Mutating a minibinder against an actinomycete epoxide hydrolase domain protein

Target, a limonene-1,2-epoxide hydrolase domain-containing protein from Actinomycetes: MPVKTASDTTSDQHELRALEFFAAWGESFDAMCTPFNVLASEGVWDQRPIPKLTGPRQAMRFLRIAHRVLGLATIDVEILSIASNDDVVHTARIDRLRRADGTLIAAAPVAGVLTFDAGKITHWREYFDATGFLAQTVATSLTHPIRRLGGSLRP

Starting binder, 68 residues: MKLTSDEKIFIAFLLLPIYSNDPKITKSFQKYINGEIDDESLAKKVSEEIEKNGPDGELLIKLFKKIE

Backbone model:
């Protein structure tokens, strides 16, 4: 039985693509949106219980709404583990969503499974504690100075 | 109960998956993300669904406002 390793050239390319994707999220909101052009036109981004998003247009619109409503500016991704088998990349990470002023919106451990075909992501499933994530997001959004004193997000 | 448009979009975007698995809500969200309906139309749909769900919907909104 052949031994599969992370050194498979195709798998290594998929892992590097994923790492570059997540690194862009930490740079700026514009940089966060740019890598979504690697999502195939029929590719699915599944972050249940959030309804599935199909294609780069829906994914980027979702992010722009989060930017407008929550003040999302960056996601600082800490990679805990990354591995791949054939065209599937598995990640374990901590995603820290932040506003432009650096304050935290929410932090969540995430297990992500990304399926590639012809250099594009065709399916991307995120496993995380959605209730905890949403509770953090509500609490930090409601206590942020914008709602009490006016802040960096539109008053 | 009267919510601002941003509050309704926030509810639709983050809370409705927890609050309701109603296919009408999911369909409305998909239309919104596709640009087929505007903020006002989504906000109206959210208001209608909250009112239909009675005390559970009212409790969620009350908690949202109390955290403020």
């Amino acid at each position: 039985m052949p031994v599969k390793t992370a050194s498979d050239t195709t798998s290594d390319q998929h892992e590097l693509r994923a790492l570059e994707f997540f690194a862009a999220w930490g740079e700026s909101f514009d940089a966060m949106c740019t890598p979504f052009n690697v999502l195939a036109s029929e590719g699915v981004w599944d972050q249940r219980p959030i309804p599935k998003l199909t294609g780069p247009r829906q994914a980027m619109r979702f992010l722009r709404i989060a930017h407008r409503v929550l003040g999302l500016a960056t996601i600082d991704v800490e990679i805990l583990s990354i591995a791949s088998n054939d065209d599937v990349v598995h990640t374990a990470r901590i995603d820290r969503l932040r506003r432009a002023d650096g304050t935290l919106i929410a932090a969540a451990p995430v297990a992500g499974v990304l399926t590639f075909d012809a250099g594009k992501i065709t399916h991307w499933r995120e496993y995380f504690d959605a209730t905890g994530f949403l509770a953090q997001t509500v609490a930090t959004s409601l206590t942020h100075p914008i709602r009490r004193l006016g802040g960096s997000l539109r008053p | 109960m009267k919510l601002t448009s941003d509050e309704k979009i926030f509810i639709a975007f983050l809370l409705l998956p927890i609050y309701s698995n109603d296919p009408k809500i999911t369909k409305s969200f998909q239309k919104y993300i596709n640009g087929e309906i505007d903020d006002e139309s989504l906000a109206k749909k959210v208001s209608e669904e909250i009112e239909k769900n009675g005390p559970d919907g009212e409790l969620l909104i009350k908690l949202f406002k109390k955290i403020e």

The target site comprises a loop from P49 to L53, a helical stretch from Q58 to L70, and a further helical patch around L134 and T137. It is largely hydrophobic, with polar groups at Q58, R61 and R68. The binder approaches it mainly with its first two helices. All structures and binding outcomes here are computed, not measured. Mutations always refer to the binder, and each candidate is compared with its parent, the best design so far.

The combination of F13Y, F29Y and I33L is worth a look, because it is predicted to impair binding. In the parent, all three helical positions touch target F62, with F13 also on target I65 and F29 on target P51. The candidate cannot be placed reliably. Hydroxyls may be costly on this nonpolar surface, but the reshaped side chain at 33 could also be responsible.

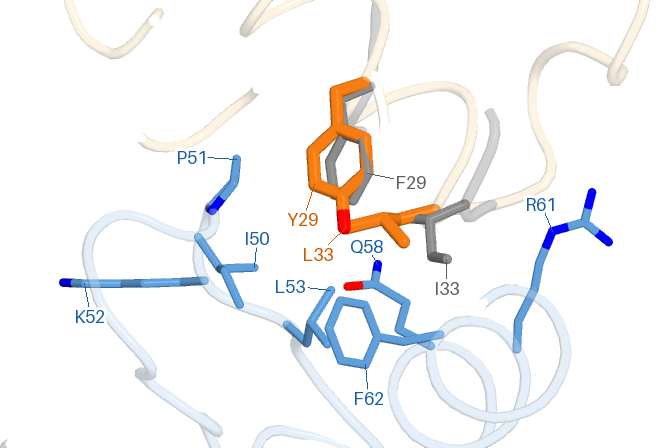
I33L and F29Y laid onto the parent's pose near target P51, L53, Q58 and F62, with old side chains gray, new ones orange and target residues blue. These views use one predicted model apiece and draw its polar contacts as dashes; the discussion ignores those that don't recur across predictions.

According to the prediction, the I11V, T26V, Q30L and K66L variant binds better than the parent. In helix 2, V26 keeps threonine's contact with target P51, and valine plausibly suits that nonpolar ring. L30 gives up a hydrogen bond to the target K52 backbone and only grazes the surface, while positions 11 and 66 make no lasting contact. Elsewhere, binder I9 gains target V69 and binder S20 bonds to the target P49 backbone. No single mutation can be credited, and all four carry forward.

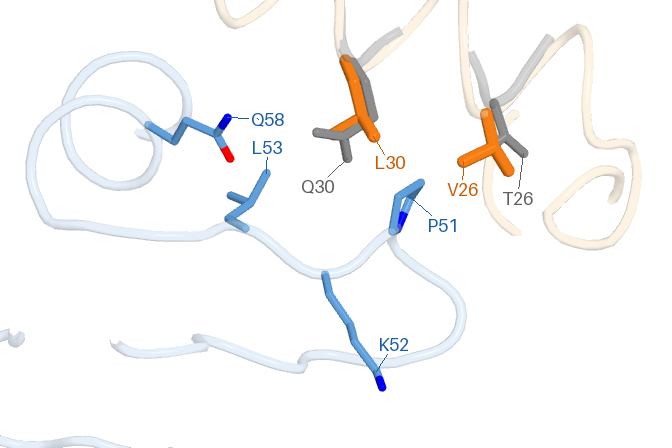
Q30L and T26V beside target P51, K52, L53 and Q58.

When introduced into this binder, I33W sharply impairs predicted binding. I33 rests against target Q58 and F62, and its backbone hydrogen-bonds to target R61. No dependable pose emerges with tryptophan, whose rings are probably too bulky for this spot.

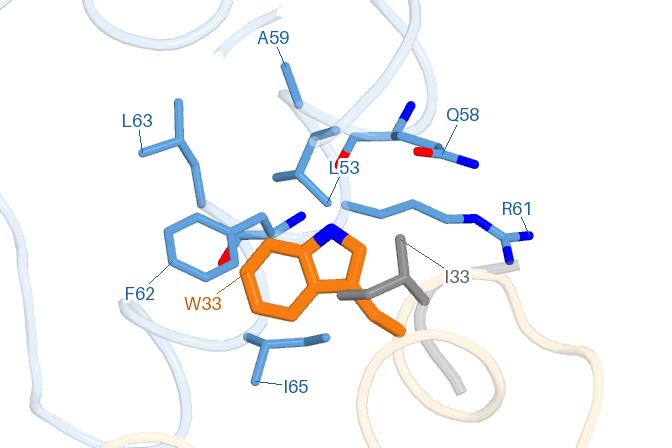
I33W laid onto the parent's pose near target Q58, R61 and F62.

Judged against the parent, L14M confers improved binding in the model. From helix 1, leucine touches target L134, whereas methionine extends to T137 and V138 as well. The longer, flexible chain seems to fit this patch better, even though binder F10 loses target V69 and the S20 hydrogen bond lapses. This candidate becomes the parent.

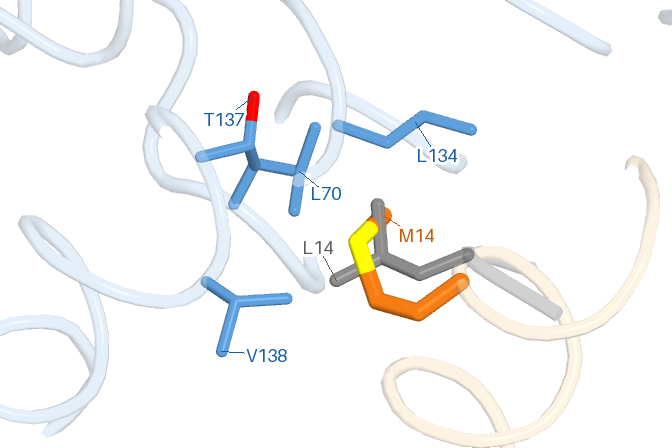
L14M beside target L134, T137 and V138.

As a result of I9M, predicted affinity decreases. Isoleucine in helix 1 sits against target V69, which methionine merely brushes. Binder F10 and F13 pick up V69, but binder D6 loses contact with target R68. A compact, branched side chain may serve better here than extra reach.

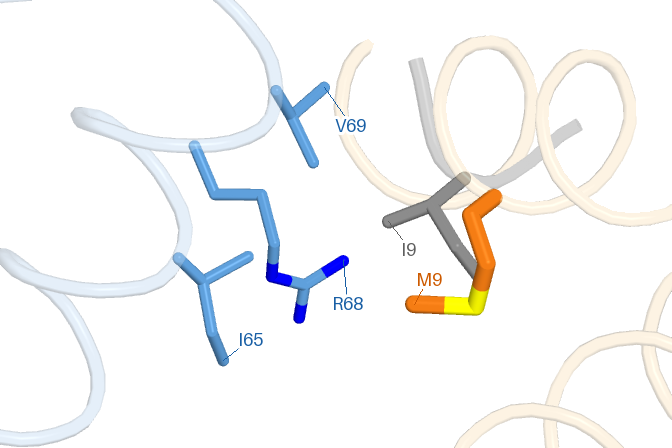
I9M beside target I65, R68 and V69.

T4N is worth a look, because it leaves predicted binding about where it was. T4 lies in the N-terminal loop with no stable target contact, and asparagine only skims target L153. This position appears peripheral, and the parent stays.

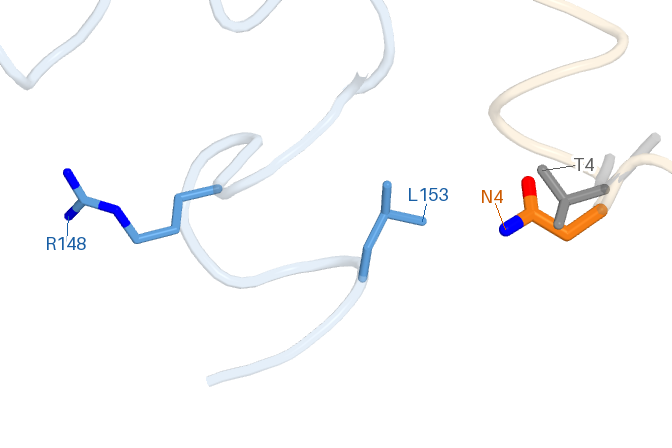
T4N near target R148 and L153.

According to the prediction, the E7Q, P17I and N53L variant binds worse than the parent. In helix 1, Q7 trades a faint contact with target R147 for packing and a backbone hydrogen bond at target V69, and I17 adds target P51 to proline's contact with P49. Binder position 53 stays clear of the target. The pose shifts, however, separating binder D6 from target R68 and binder I9 from V69. These losses may outweigh the new contacts.

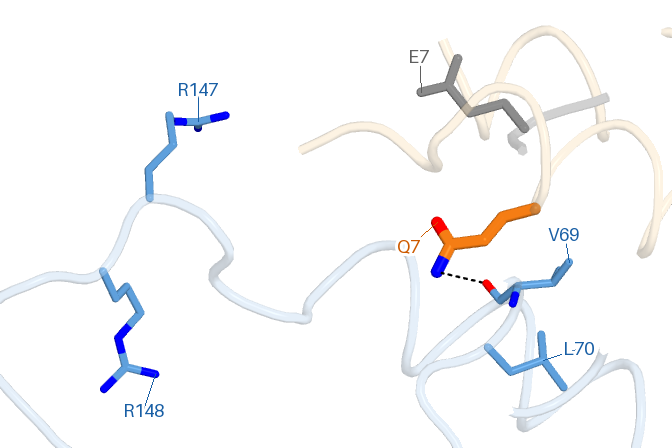
E7Q near target V69, L70 and R147.

When introduced together, E7Q, P17M and E51K improve predicted binding. M17 touches target P49 as proline did, while binder Q7 and K51 have no persistent contacts. Binder F10 moves from target S141 to V69 and T137, and binder M14 loses T137. Replacing proline may steady helix 1, but the contacts do not single out a cause. All three carry forward, and E7Q has now appeared in both a loss and a gain.

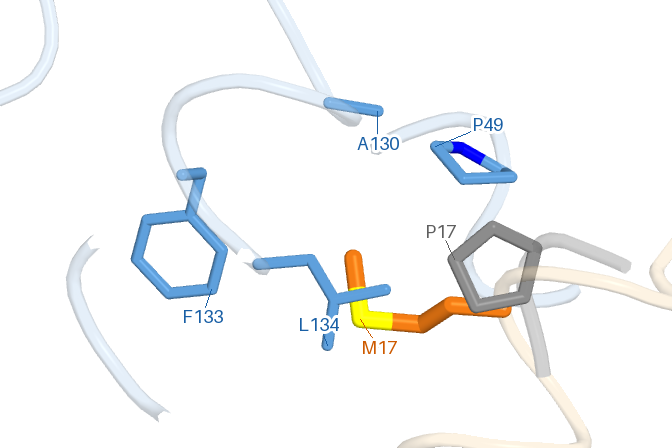
P17M near target P49, A130 and L134.

Judged against the parent, K2E confers diminished binding in the model. The N-terminal lysine has no regular partner, and glutamate scarcely reaches target L142. The binder shifts, with its L3 gaining target S141 and L142 while its I9, F10 and F13 lose target V69, T137 and F62, respectively. Why the charge reversal causes this movement is unclear.

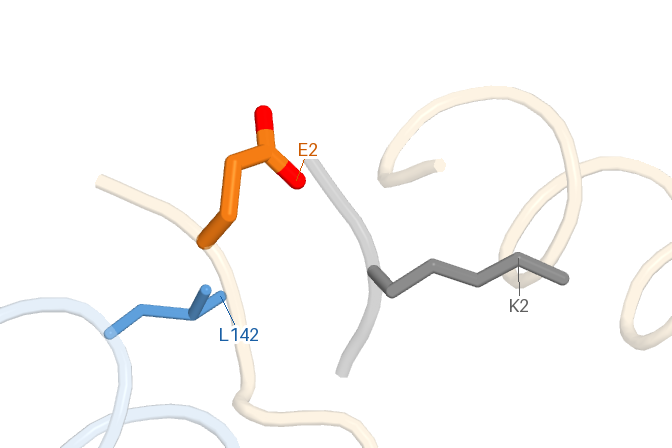
K2E near target L142, with the old binder laid onto the new pose.

As a result of N34E, predicted affinity drops steeply. N34 in helix 2 hydrogen-bonds to target Q58 and, through its backbone, to target R61. The glutamate candidate has no trustworthy pose. Despite the nearby arginine, the position seems to favor a short neutral amide, which can donate as well as accept hydrogen bonds.

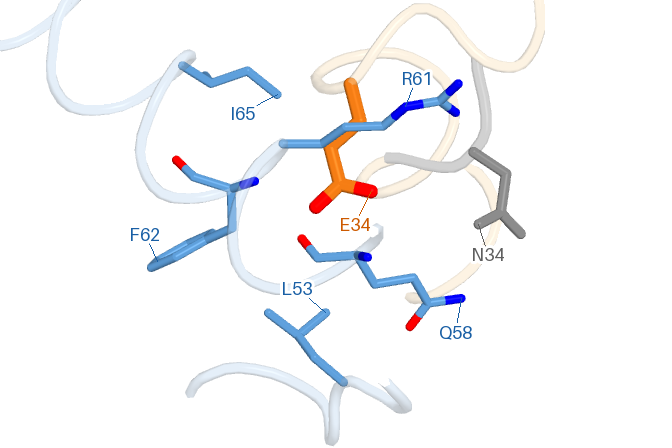
N34E laid onto the parent's pose near target Q58 and R61.

Y32L is worth a look, because it greatly impairs predicted binding. The helix 2 tyrosine lies against target I65 and hydrogen-bonds to target R68. Leucine remains hydrophobic but lacks both ring and hydroxyl, and the modelled complex becomes uncertain.

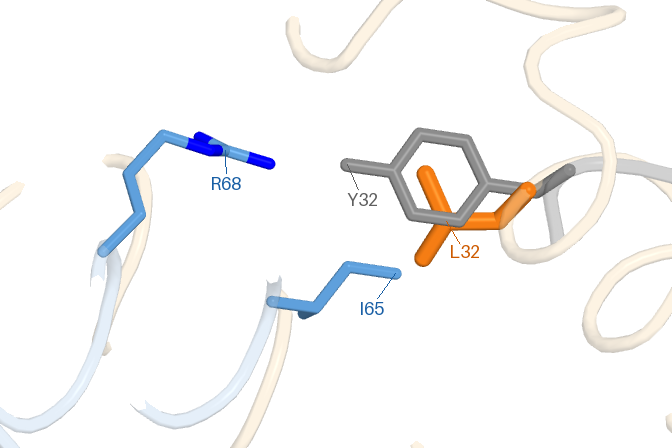
Y32L beside target I65 and R68.

According to the prediction, the Y32K variant binds far worse than the parent, with no reliable placement. Lysine is long and polar, but it would bring positive charge toward target R68 and offer target I65 no flat face. Both replacements suggest that tyrosine's pairing of ring and hydroxyl matters.

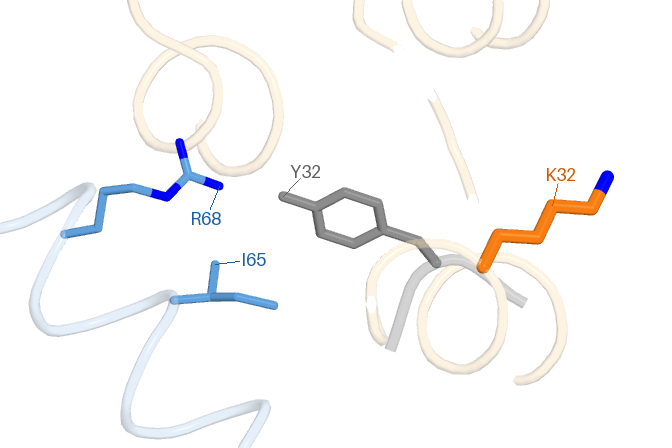
Y32K laid onto the parent's pose near target I65 and R68.

When introduced together, F13M, M17I and Y32L severely impair predicted binding and leave the pose unresolved. They remove the ring covering target F62 and I65, shorten the side chain on target P49, and take away the tyrosine. Y32L alone already causes a large loss, so little can be learned about the other two.

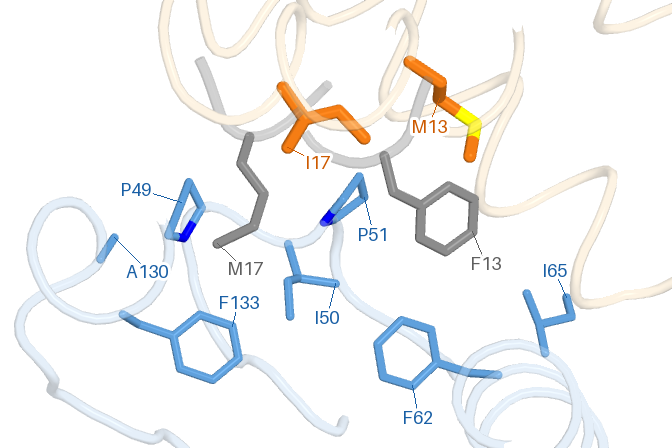
M17I and F13M laid onto the parent's pose near target P49, F62 and I65.

Judged against the parent, L16I confers improved binding in the model. Both isomers contact target P51 from helix 1, and the differences appear nearby. Binder M17 now reaches target I50 and L134, and binder S20 regains its hydrogen bond to the target P49 backbone. The altered branching may seat this end of the helix more snugly. L16I carries forward.

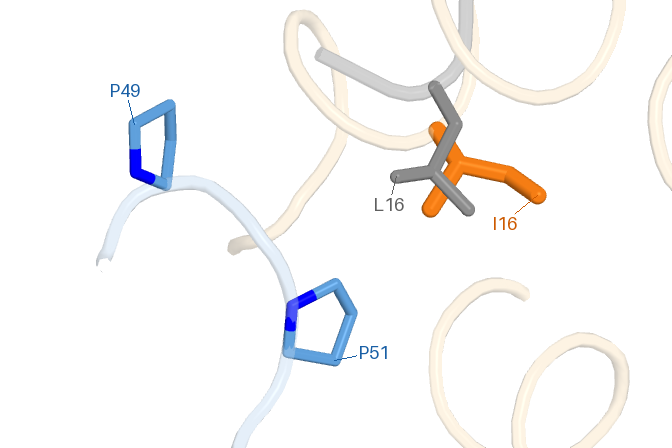
L16I beside target P49 and P51.

As a result of M14S, F29D, L30F and I33A, predicted affinity falls sharply, and no convincing pose remains. S14 and A33 strip away bulk that covered target L134, V138, L53 and F62. D29 replaces a ring on target P51, L53 and F62 with a charge, while F30 enlarges a marginal residue. Lost hydrophobic packing is the likely cause, though the blame cannot be divided.

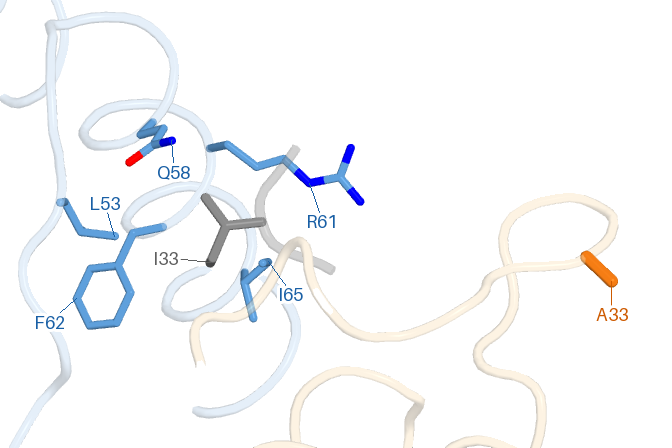
I33A laid onto the parent's pose near target L53, Q58 and F62.

The combination of I9V, Y32L and E49Q is worth a look, because it strongly impairs predicted binding. Valine shortens the side chain that meets target V69, and binder E49 in helix 3 has no steady contact to lose. The pose is again indeterminate, and losing the tyrosine could account for that by itself.

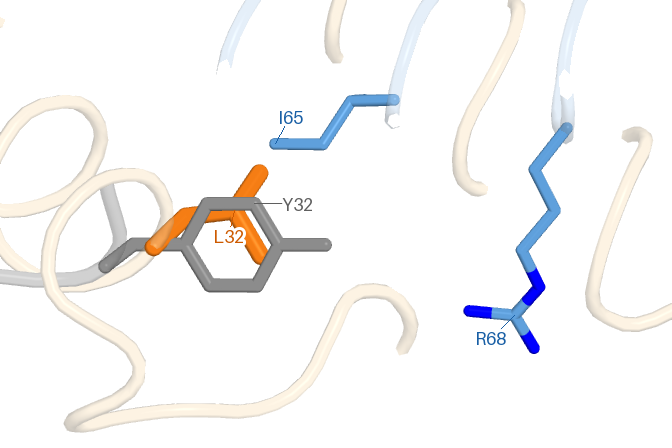
Y32L near target I65 and R68.

According to the prediction, the I9R, M17F and S20D variant binds far worse than the parent and cannot be positioned with confidence. Arginine would put charge against target V69, near R68. Phenylalanine may crowd the space methionine fills among target P49, I50 and L134. Aspartate cannot donate serine's hydrogen bond to the target P49 backbone. Any of these could contribute.

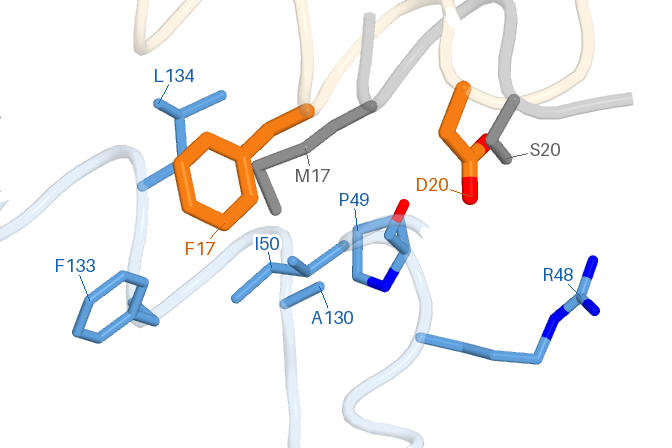
M17F and S20D laid onto the parent's pose near target P49, I50 and L134.

When introduced alone into the current parent, Y32L again greatly impairs predicted binding, leaving no credible pose. The gain from L16I evidently does not make up for losing tyrosine's contacts with target I65 and R68.

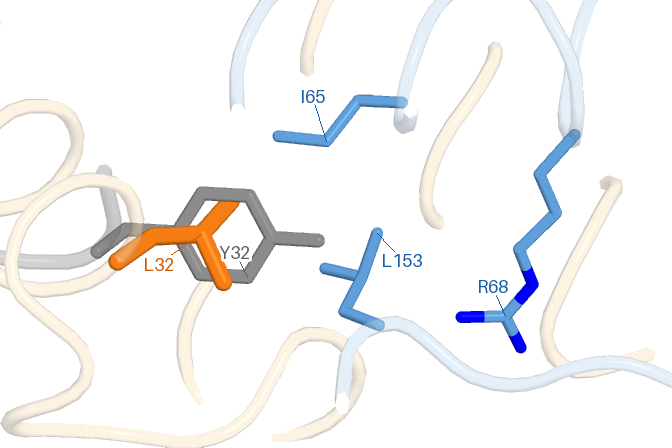
Y32L with target I65, R68 and L153.

Judged against the parent, the combination of M17I, K62A and E68Q confers much weaker binding in the model. Methionine spans target P49, I50 and L134, whereas isoleucine only just meets P49. Binder positions 62 and 68, in helix 4 and the tail, stay off the interface. Lost reach at 17 is the likeliest explanation, although that mutation is not isolated.

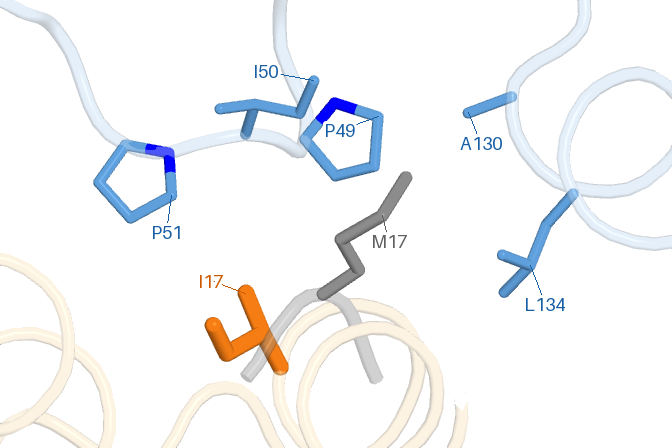
M17I near target P49, I50 and L134.

The best design is the L16I candidate, which carries E7Q, I11V, L14M, L16I, P17M, T26V, Q30L, E51K and K66L. It is predicted to bind far better than the starting design, with a confidently modelled interface.

Final binder: MKLTSDQKIFVAFMLIMIYSNDPKIVKSFLKYINGEIDDESLAKKVSEEIKKNGPDGELLIKLFKLIE

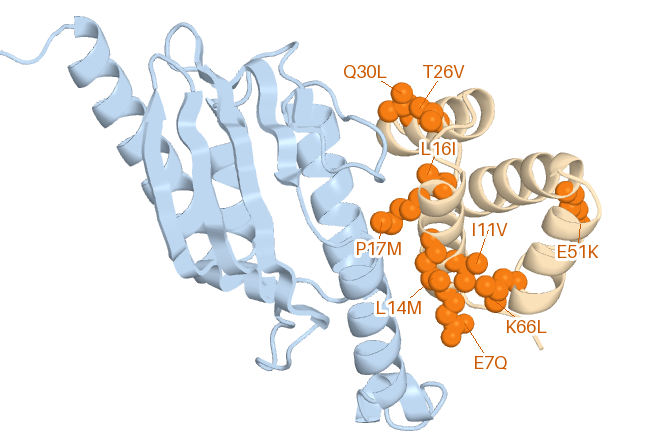
The whole final complex, with the target pale blue, the binder pale orange and side chains that differ from the start as orange spheres.

The predictions favor a binder that covers this target with well-fitted hydrophobic side chains. On helix 1, that means isoleucine at 9 on target V69, phenylalanines at 10 and 13 over target F62 to L70, methionines at 14 and 17 reaching target L134, and isoleucine at 16 on target P51. On helix 2, V26, F29 and I33 cover target P51, L53 and F62. Of these choices, single mutations directly support positions 9, 14, 16 and 33.

The favored polar contacts are binder Y32 with target R68, N34 with target Q58, and S20 with the target P49 backbone. Binder D6 and D39 also form salt bridges to R68, though neither is tested by mutation. The predictions argue against replacing Y32, putting tryptophan at 33, or placing glutamate at 2 or 34. More tentatively, they disfavor isoleucine at 17 and charges on the hydrophobic face.